# Tuning an antibody Fv against the GGA3 GAE domain

The starting design is an antibody Fv lying across the β-strands of the GAE domain of human ADP-ribosylation factor-binding protein GGA3. All structures and effects on binding described here are computed rather than measured.

Target: SSALPVTAYDKNGFRILFHFAKECPPGRPDVLVVVVSMLNTAPLPVKSIVLQAAVPKSMKVKLQPPSGTELSPFSPIQPPAAITQVMLLANPLKEKVRLRYKLTFALGEQLSTEVGEVDQFP

Starting design: VH: QVQLVQSGAEVKKPGASVKVSCKASGYDFTDNYIEWVRQAPRQGLEWMGEIFPDYGEIRLNQKFKDRVTMTRDTSTSTVYMELSSLRSEDTAVYYCARDDQYLYIRYWGQGTLVTVSS VL: DIVMTQTPLSLSVTPGQPASISCRSSQSLTLSSGYTLFYWYLHKPGQPPQLLIYEVSNRASGVPDRFSGSGSGTDFTLKISRVEAEDVGVYYCMQERYYPLTFGGGTKVEIK

The two are predicted to dock like this:
């Protein structure tokens, strides 16, 4: 099985996890498929969500369009809202991955930017 | 190498619209925001808004919300900024810009002078 | 909107002498992750703006080491250890923590 999910961001009830797929795309054994899940347990909606990523020069990263850009407020009588987004990471030299991300979103009225780093890749 | 090439200078009358193009090359067009920034004569730099070309997410400075339209054409790797209801204070050089590979705004187009005069 | 206040508005500097430019933001630009989303740009006449310093103190590729940035919280400084003729232009600070992105009012640097 693949590695356990990695928490990329977790603040104010808005949480982003990276899930690592076991199989590579056909014909691309150098590509790691990452399924990004985004969850909202806050009582406010999270809107206008965009995730961007950067990796070292020897690698390439591409995020496919997400399943949505908005998460409804948490309600205890419903499953939490979720967004999924596929990230493809080409690492032909099999070097250690250090991924920098830029995350923009609105919680309440304020649209703002968060930046972080993930290095726990299989 | 990344290049952003903008359309040429425009002269417009008050009340008209202008559409400035920004053609990108040297990278995957869909990976990064394209920013629009202007500078009026003897004024500082002013951020107008941005577009994420992959799925068209747009964020605008509220100052321009009702007058600015941003679009993209992924087949030609081009973004467009259209400013309507032009006024004399809209005379400015308009720049497009994008992030580098580390997500810092670094690559700028050559600028497009828009002159609004009666 | 985050207000970015630059001082001075202009500098007239003898070649080879140091210059210092200050920028103050109306709110902290530092994220809980530790990143500070603060930048310096140089706008030379007839050219597009040029990124000089990213995240407070890091020189962009190709920027000479006579340029250095420092600061924290809401107070930031750009220093030029020895001003050269090619450094003439208007310097802008910029923040991208909050939308809209905002620039300082600019500091014009000229040679005496």
């Amino acid at each position: 099985s693949s590695a356990l999910p990695v928490t990329a961001y977790d603040k104010n009830g808005f949480r982003i996890l990276f899930h690592f797929a076991k199989e590579c795309p056909p014909g691309r054994p150098d590509v790691l498929v990452v399924v990004v899940s985004m969850l909202n347990t806050a009582p406010l909606p999270v809107k206008s969500i965009v995730l961007q990523a950067a990796v070292p020069k020897s690698m390439k990263v591409k995020l496919q369009p997400p399943s949505g850009t908005e998460l409804s407020p948490f309600s205890p009588i419903q499953p939490p809202a979720a967004i999924t987004q596929v990230m493809l990471l080409a690492n032909p030299l099999k070097e250690k991955v250090r991924l920098r991300y830029k995350l923009t979103f609105a919680l309440g009225e304020q649209l703002s930017t968060e930046v972080g780093e993930v290095d726990q890749f299989p | 190498q990344v290049q952003l090439v903008q359309s040429g200078a425009e002269v417009k009358k008050p009340g008209a619209s202008v559409k400035v193009s920004c053609k990108a090359s040297g990278y995957d067009f869909t990976d990064n925001y394209i920013e629009w920034v202007r500078q009026a004569p003897r004024q500082g730099l002013e951020w107008m808004g941005e577009i994420f070309p992959d799925y068209g997410e747009i964020r605008l400075n509220q100052k321009f919300k009702d007058r600015v339209t941003m679009t993209r054409d992924t087949s030609t790797s081009t973004v467009y900024m259209e400013l309507s209801s032009l006024r004399s204070e809209d005379t400015a050089v308009y720049y497009c810009a994008r992030d580098d590979q580390y997500l810092y705004i670094r690559y700028w187009g050559q600028g497009t002078l828009v002159t609004v005069s009666s | 909107d985050i207000v970015m206040t630059q001082t001075p508005l202009s500098l007239s500097v003898t070649p080879g002498q140091p210059a210092s430019i200050s920028c103050r933001s109306s709110q902290s630009l530092t994220l809980s992750s530790g990143y500070t989303l603060f930048y310096w740009y140089l706008h030379k006449p007839g050219q597009p703006p040029q990124l000089l310093i990213y995240e407070v103190s890091n020189r962009a590729s190709g920027v000479p080491d006579r340029f250095s940035g420092s600061g924290s919280g809401t107070d930031f400084t750009l220093k030029i250890s020895r001003v050269e003729a090619e450094d003439v232009g208007v310097y802008y600070c910029m923040q991208e923590r909050y939308y809209p992105l905002t620039f300082g009012g600019g500091t014009k640097v000229e040679i005496k």

Numbering is sequential along each chain, and residues without a chain label belong to the target. Heavy-chain aromatics cover Val50 and Gln52, while light-chain loops follow the strand from Gln110 to Gly116. Acidic antibody side chains pair with Lys62, Arg100 and Lys102. Each candidate is compared with the reference, the best design so far.

## Candidate 1

Two light-chain mutations come together: glutamate 96 to aspartate and tyrosine 98 to glutamine. The glutamate contacts Lys102 and Thr113; the tyrosine rests against Gln110 and Ser112.

The modelled interface deteriorates. Aspartate keeps the Lys102 salt bridge but loses the backbone hydrogen bond to Thr113, and glutamine reaches only Gln110. The loop probably sits less snugly along the strand.

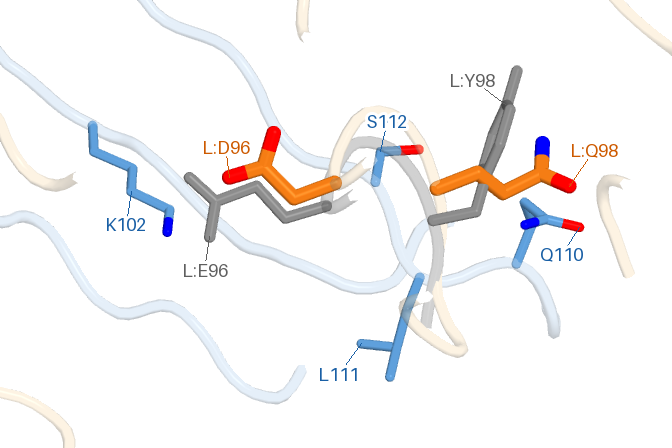
Light-chain tyrosine 98 to glutamine and glutamate 96 to aspartate, with old side chains gray, new ones orange, and target Lys102, Gln110 and Ser112 blue. Throughout, dashed lines are the polar contacts of just the one model drawn; the text counts only contacts that most of the models share.

## Candidate 2

The heavy-chain mutations are asparagine 32 to tyrosine, aspartate 99 to glutamine and leucine 103 to phenylalanine. Asparagine grazes Gln52, aspartate pairs with Lys102, and leucine covers Gln52, Ala53, Ala54 and Lys102.

The modelled interface improves greatly, making this the reference. Phenylalanine extends the packing to Arg100 and Tyr101, glutamine trades the salt bridge for a hydrogen bond to Gln52, and tyrosine makes no lasting contact. The broad ring plausibly covers this patch better, though its contribution is not isolated.

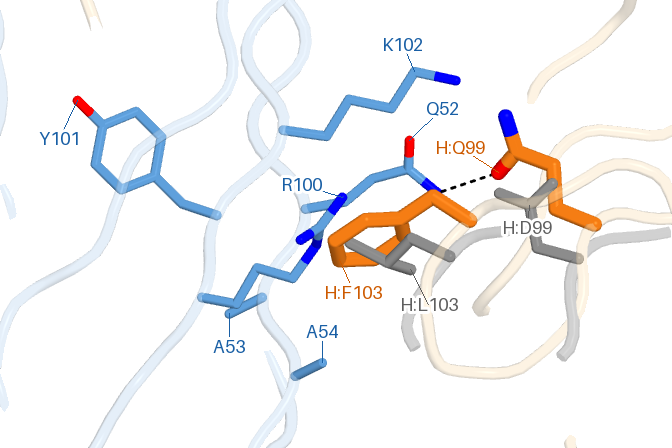
Heavy-chain leucine 103 to phenylalanine and aspartate 99 to glutamine, beside Gln52, Ala54 and Lys102.

## Candidate 3

This candidate changes heavy-chain tyrosine 104 to alanine and light-chain tyrosine 35 to isoleucine. The first tyrosine hydrogen-bonds to Arg100; the second touches Val115 and bonds to Glu117.

Predicted affinity is about unchanged, so the reference stays. Both bonds disappear, while isoleucine still meets Val115. Those bonds may add little over contact with water.

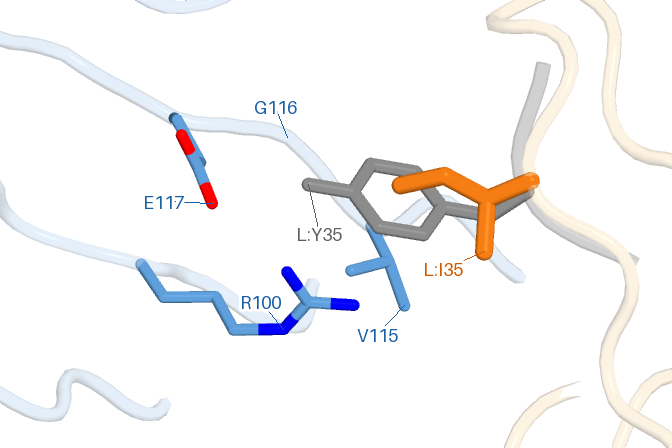
Light-chain tyrosine 35 to isoleucine, near Val115 and Glu117.

## Candidate 4

Heavy-chain arginine 106 to valine alters a residue with no stable target contact. Light-chain tyrosine 98 to arginine replaces the ring against Gln110 and Ser112.

The pair is expected to enhance affinity slightly and is carried forward. The new arginine keeps the Gln110 packing and hydrogen-bonds to Ser112. That bond may explain the gain, although valine, still off the target, could act indirectly.

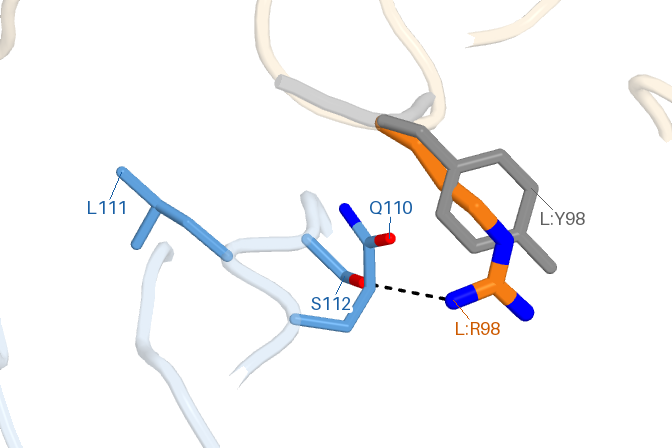
Light-chain tyrosine 98 to arginine, beside Gln110 and Ser112.

## Candidate 5

Heavy-chain phenylalanine 103 to aspartate replaces the ring over Ala53, Ala54 and their neighbours. Light-chain glutamate 96 to aspartate and arginine 97 to asparagine alter residues whose backbones bond to Thr113.

The modelled interface deteriorates sharply. Heavy-chain Asp103 contacts only Gln52, and light-chain Asp96 loses its Thr113 bond, though asparagine retains one. Putting a small, charged group on a partly nonpolar patch is a likely cost.

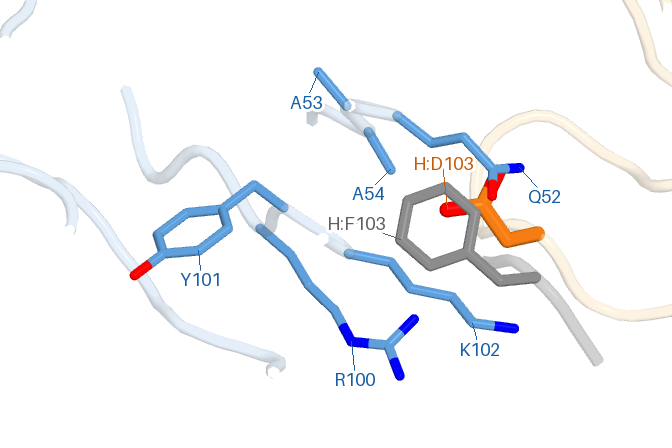
Heavy-chain phenylalanine 103 to aspartate, with Gln52, Ala53 and Ala54.

## Candidate 6

The light-chain mutations are threonine 30 to leucine and phenylalanine 38 to leucine. Neither original residue consistently touches the target.

The modelled interface holds level, and neither mutation is kept. The leucines also make no stable contact, which probably explains the tolerance.

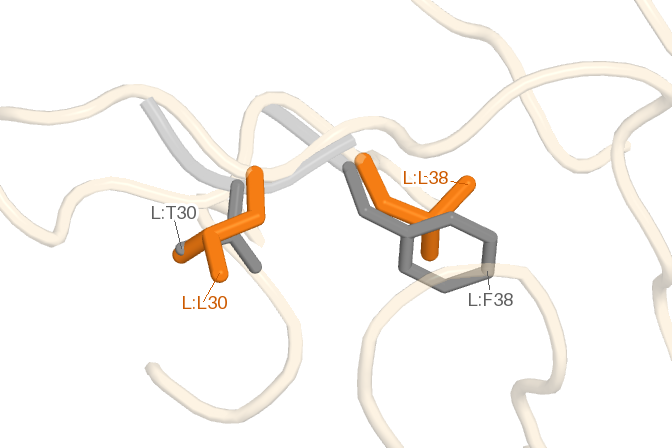
Light-chain threonine 30 to leucine and phenylalanine 38 to leucine, with no target residue close enough to draw.

## Candidate 7

Heavy-chain arginine 59 to tyrosine accompanies light-chain serine 33 to tryptophan. Arginine hydrogen-bonds to Thr104 and the Ser48 backbone while lying against Val50 and Leu111; serine bonds to the Val115 backbone.

These mutations are expected to reduce affinity greatly. No reliable binding pose emerges, so the new contacts are unknown. Losing arginine's bonds or crowding the strand with tryptophan could each be responsible.

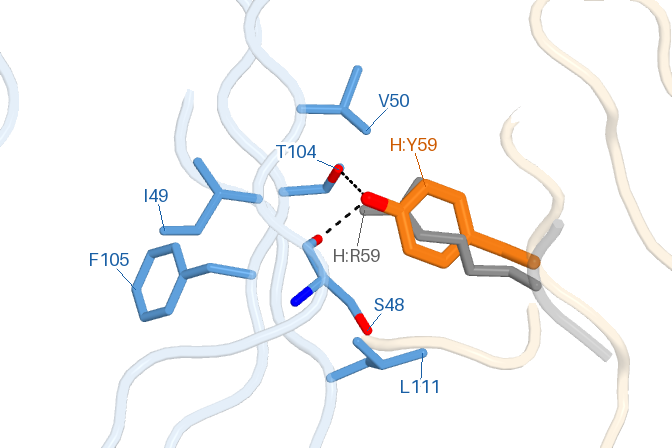
Heavy-chain arginine 59 to tyrosine, near Ser48, Val50 and Thr104.

## Candidate 8

Here the heavy-chain mutations are glutamine 101 to isoleucine and phenylalanine 103 to isoleucine. Glutamine only brushes Ala54 and Lys57, whereas phenylalanine covers the patch around Ala53.

The modelled interface deteriorates. Heavy-chain Ile101 takes over much of that patch, leaving heavy-chain Ile103 against Arg100, and neighbouring loop residues lose hydrogen bonds to Gln52 and Arg100. The loop appears to rearrange into a poorer fit.

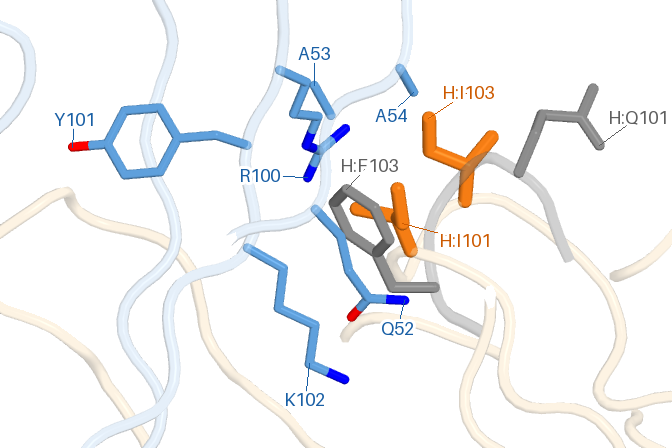
Heavy-chain phenylalanine 103 to isoleucine and glutamine 101 to isoleucine near Ala53 and Arg100, with the old binder overlaid on the new pose.

## Candidate 9

Heavy-chain arginine 59 to tyrosine now comes with light-chain arginine 97 to serine. The first arginine links Ser48 and Thr104; the second pairs backbone to backbone with Thr113.

The combination is expected to reduce affinity substantially. Tyrosine retains only the Leu111 packing, while serine's backbone still bonds to Thr113. Together with candidate 7, this suggests that tyrosine cannot replace the heavy-chain arginine's long, branched hydrogen-bond donor.

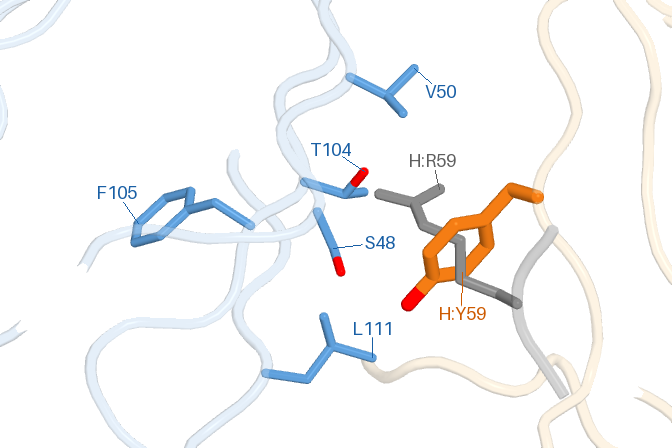
Heavy-chain arginine 59 to tyrosine, with Ser48, Thr104 and Leu111.

## Candidate 10

Heavy-chain aspartate 54 to glycine removes a side chain that skims Leu63 and Pro65. Light-chain glutamate 96 to aspartate and arginine 98 to tyrosine alter contacts with Lys102, Thr113, Gln110 and Ser112.

The modelled interface deteriorates. The Lys102 salt bridge survives, but hydrogen bonds to Ser112 and Thr113 go, and tyrosine hardly reaches Gln110. A loosened light-chain loop again seems likely.

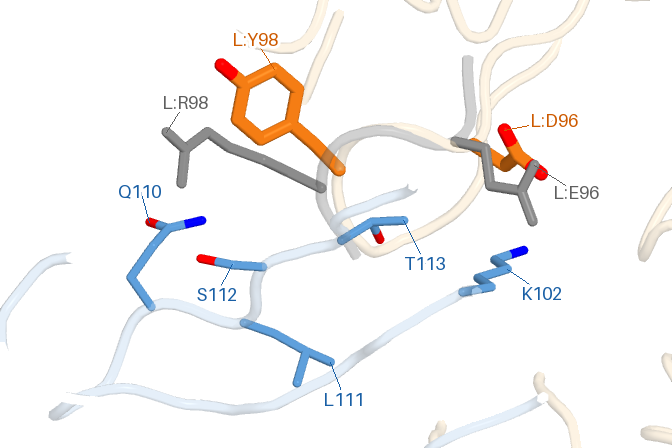
Light-chain glutamate 96 to aspartate and arginine 98 to tyrosine, beside Lys102, Ser112 and Thr113.

## Candidate 11

This candidate combines heavy-chain glutamate 57 to proline, arginine 59 to asparagine and phenylalanine 103 to tryptophan. The originals respectively touch Val50, link Ser48 with Thr104, and cover the Ala53 patch.

The modelled interface deteriorates severely, leaving no trustworthy pose to explain why. Proline might distort the backbone, asparagine might be too short, or tryptophan too large.

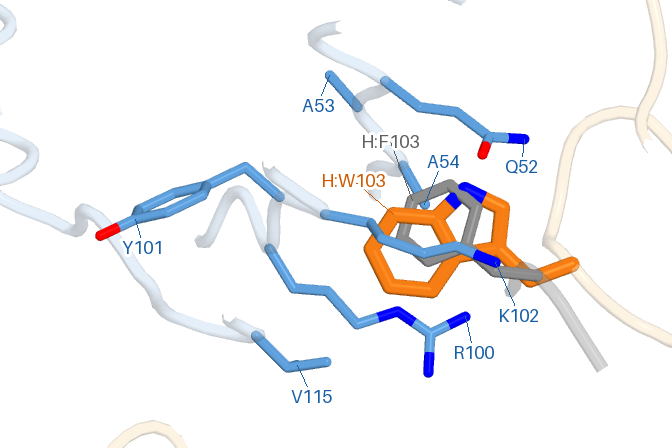
Heavy-chain phenylalanine 103 to tryptophan, near Ala53, Tyr101 and Lys102.

## Candidate 12

Heavy-chain tyrosine 55 to valine and tyrosine 102 to tryptophan join light-chain arginine 97 to tyrosine. The first ring lies on Pro65 and Pro66, the second on Ala54, and the arginine's backbone bonds to Thr113.

The set is expected to reduce affinity. Valine meets Pro66 and Thr69, and tryptophan adds Val55 and Arg100, but light-chain positions 96 and 97 lose their Thr113 bonds. The extra packing apparently fails to offset weaker strand pairing.

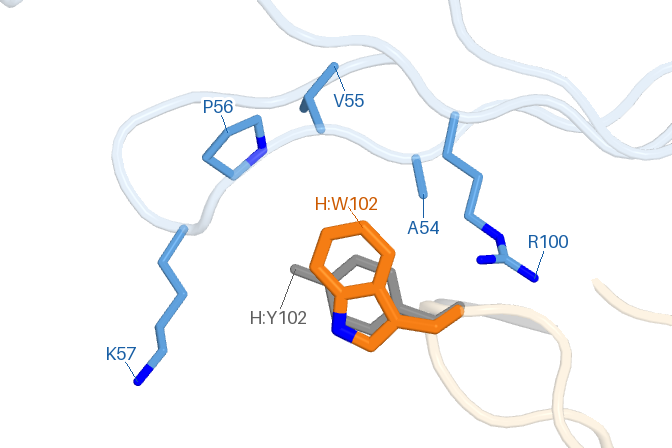
Heavy-chain tyrosine 102 to tryptophan, beside Ala54, Val55 and Arg100.

## Candidate 13

Heavy-chain tyrosine 33 to phenylalanine removes a hydroxyl from a ring against Val50 and Gln52. Light-chain phenylalanine 38 to leucine changes a residue without steady target contact.

The modelled interface improves slightly, and both mutations enter the reference. The ring keeps its partners and leucine gains none, so contacts do not explain the gain. Phenylalanine may be easier to bury beside Val50, but neither mutation is tested alone.

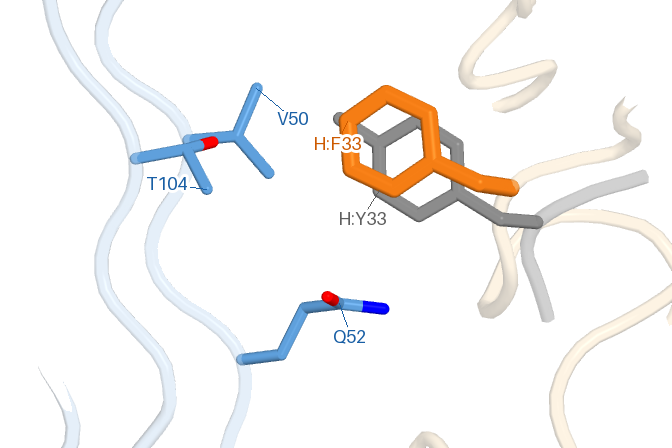
Heavy-chain tyrosine 33 to phenylalanine, with Val50 and Gln52.

## Candidate 14

The heavy-chain mutations are glutamate 57 to serine and tyrosine 104 to tryptophan. Glutamate bonds to Ser48 and touches Val50; tyrosine both bonds to and rests on Arg100.

This is expected to reduce affinity. Serine only grazes Val50, as tryptophan does Arg100. Since candidate 3 tolerates losing this tyrosine, the shortened glutamate is the likelier cause, although tryptophan's bulk could contribute.

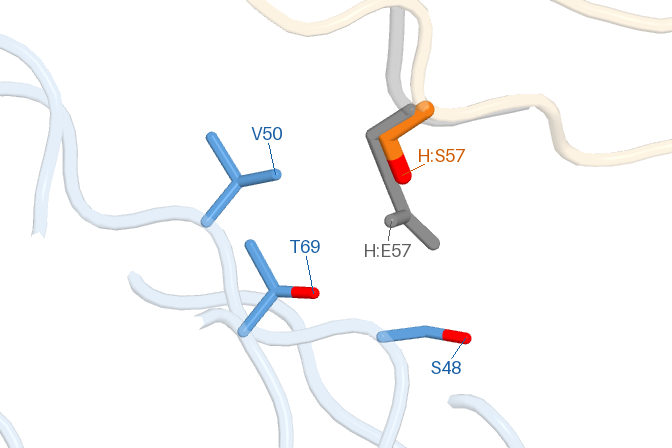
Heavy-chain glutamate 57 to serine, near Ser48 and Val50.

## Candidate 15

Heavy-chain glutamine 99 to proline is paired with light-chain tyrosine 35 to isoleucine. Glutamine bonds to Gln52, and tyrosine spans Val115 to Glu117.

Expected affinity stays about the same, and the reference stands. Proline has no stable contact and isoleucine keeps only Val115. Added packing of heavy-chain Phe103 against Arg100 and Tyr101 may compensate.

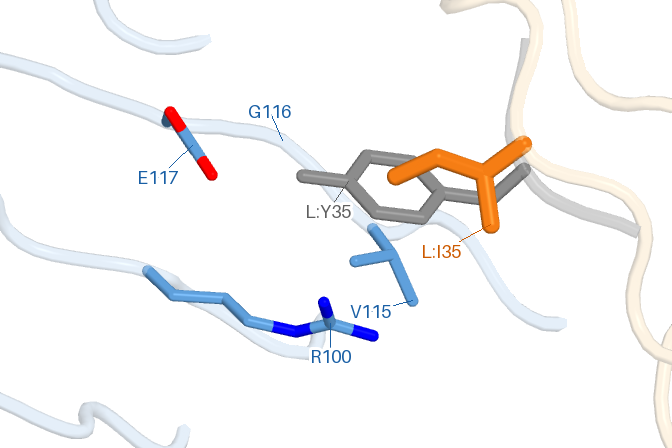
Light-chain tyrosine 35 to isoleucine, with Val115, Gly116 and Glu117.

## Candidate 16

Heavy-chain glutamine 99 to glutamate adds charge to a partner of Gln52. Light-chain leucine 31 to serine shrinks a side chain lying on Glu114 and Val115.

The modelled interface is comparable, so the reference remains. Glutamate keeps Gln52 and adds a Lys102 salt bridge, while serine bonds to Glu114. Losing the leucine packing and the bond from light-chain Ser33 to Val115 may cancel those gains.

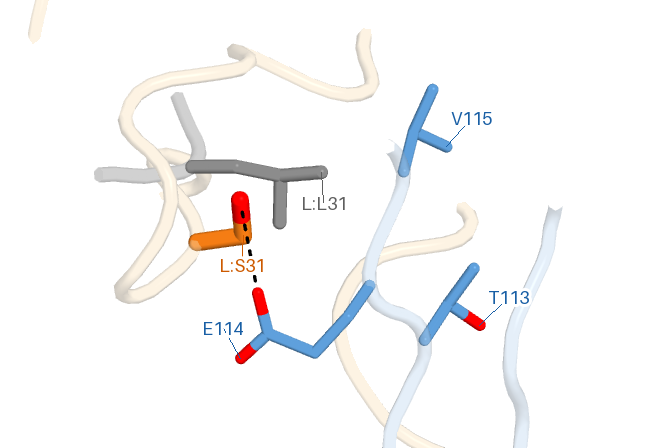
Light-chain leucine 31 to serine, beside Glu114 and Val115.

## Candidate 17

Heavy-chain aspartate 54 to glycine accompanies light-chain leucine 31 to alanine. Aspartate brushes Pro65, and leucine covers Glu114 and Val115.

Predicted affinity hardly moves, and neither mutation is adopted. Glycine makes no lasting contact, alanine retains Glu114, and heavy-chain salt bridges to Lys62 give way to pairing with Lys60. These edges seem adaptable.

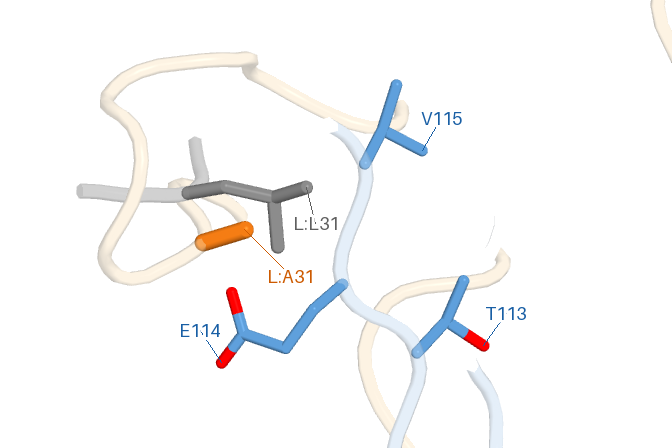
Light-chain leucine 31 to alanine, near Glu114 and Val115.

## Candidate 18

Heavy-chain tyrosine 104 to glutamine joins light-chain serine 33 to aspartate and glutamate 55 to histidine. Tyrosine and glutamate both engage Arg100, while serine bonds to the Val115 backbone.

Expected affinity is essentially unchanged, leaving the reference in place. The replacements make at most glancing contact, suggesting that these polar interactions contribute little overall.

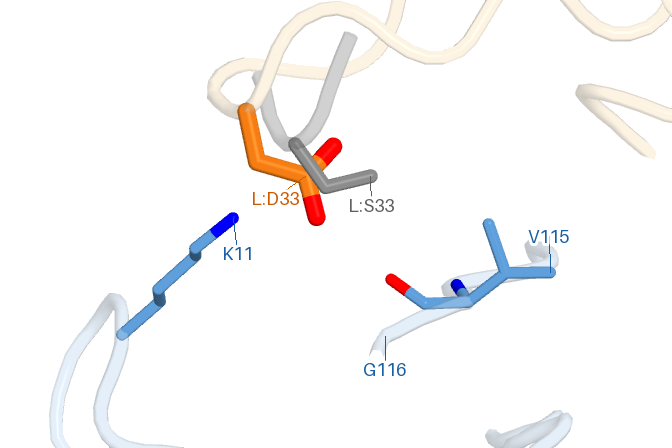
Light-chain serine 33 to aspartate, with Lys11, Val115 and Gly116.

## What the target wants

The best design is candidate 13, whose modelled interface improves greatly on the start and is confidently predicted. It carries heavy-chain Tyr32, Phe33, Gln99, Phe103 and Val106, plus light-chain Leu38 and Arg98.

Final design: VH: QVQLVQSGAEVKKPGASVKVSCKASGYDFTDYFIEWVRQAPRQGLEWMGEIFPDYGEIRLNQKFKDRVTMTRDTSTSTVYMELSSLRSEDTAVYYCARQDQYFYIVYWGQGTLVTVSS VL: DIVMTQTPLSLSVTPGQPASISCRSSQSLTLSSGYTLLYWYLHKPGQPPQLLIYEVSNRASGVPDRFSGSGSGTDFTLKISRVEAEDVGVYYCMQERRYPLTFGGGTKVEIK

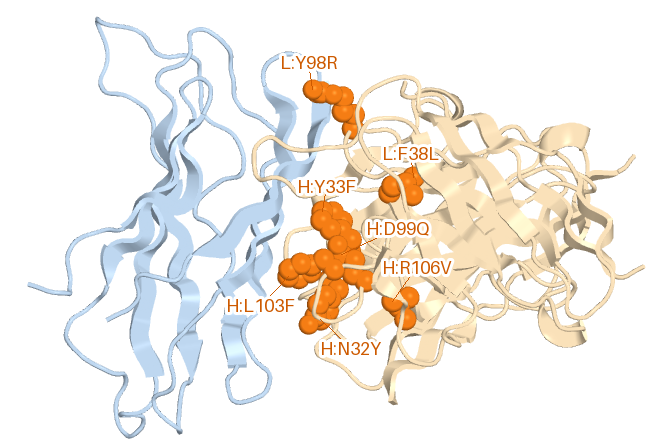
The final complex, with the target pale blue, the binder pale orange and side chains that differ from the start as orange spheres.

Because mutations come in groups, preferences at single positions are inferences. The predictions favor phenylalanine at heavy-chain 103 over Ala53 and Ala54, and a nonpolar ring at heavy-chain 33 against Val50. They also favor long polar side chains near Ser48, namely heavy-chain Glu57 and especially heavy-chain Arg59. Along the Gln110 to Thr113 strand, they favor intact backbone pairing, with light-chain Glu96 reaching Lys102 and light-chain Arg98 bonding to Ser112.

Heavy-chain 99 and light-chain 31 and 35 appear more forgiving, as do the polar contacts with Arg100. The changes to avoid, on these predictions, are replacing heavy-chain Arg59, putting a small or charged residue at heavy-chain 103, and shortening light-chain Glu96.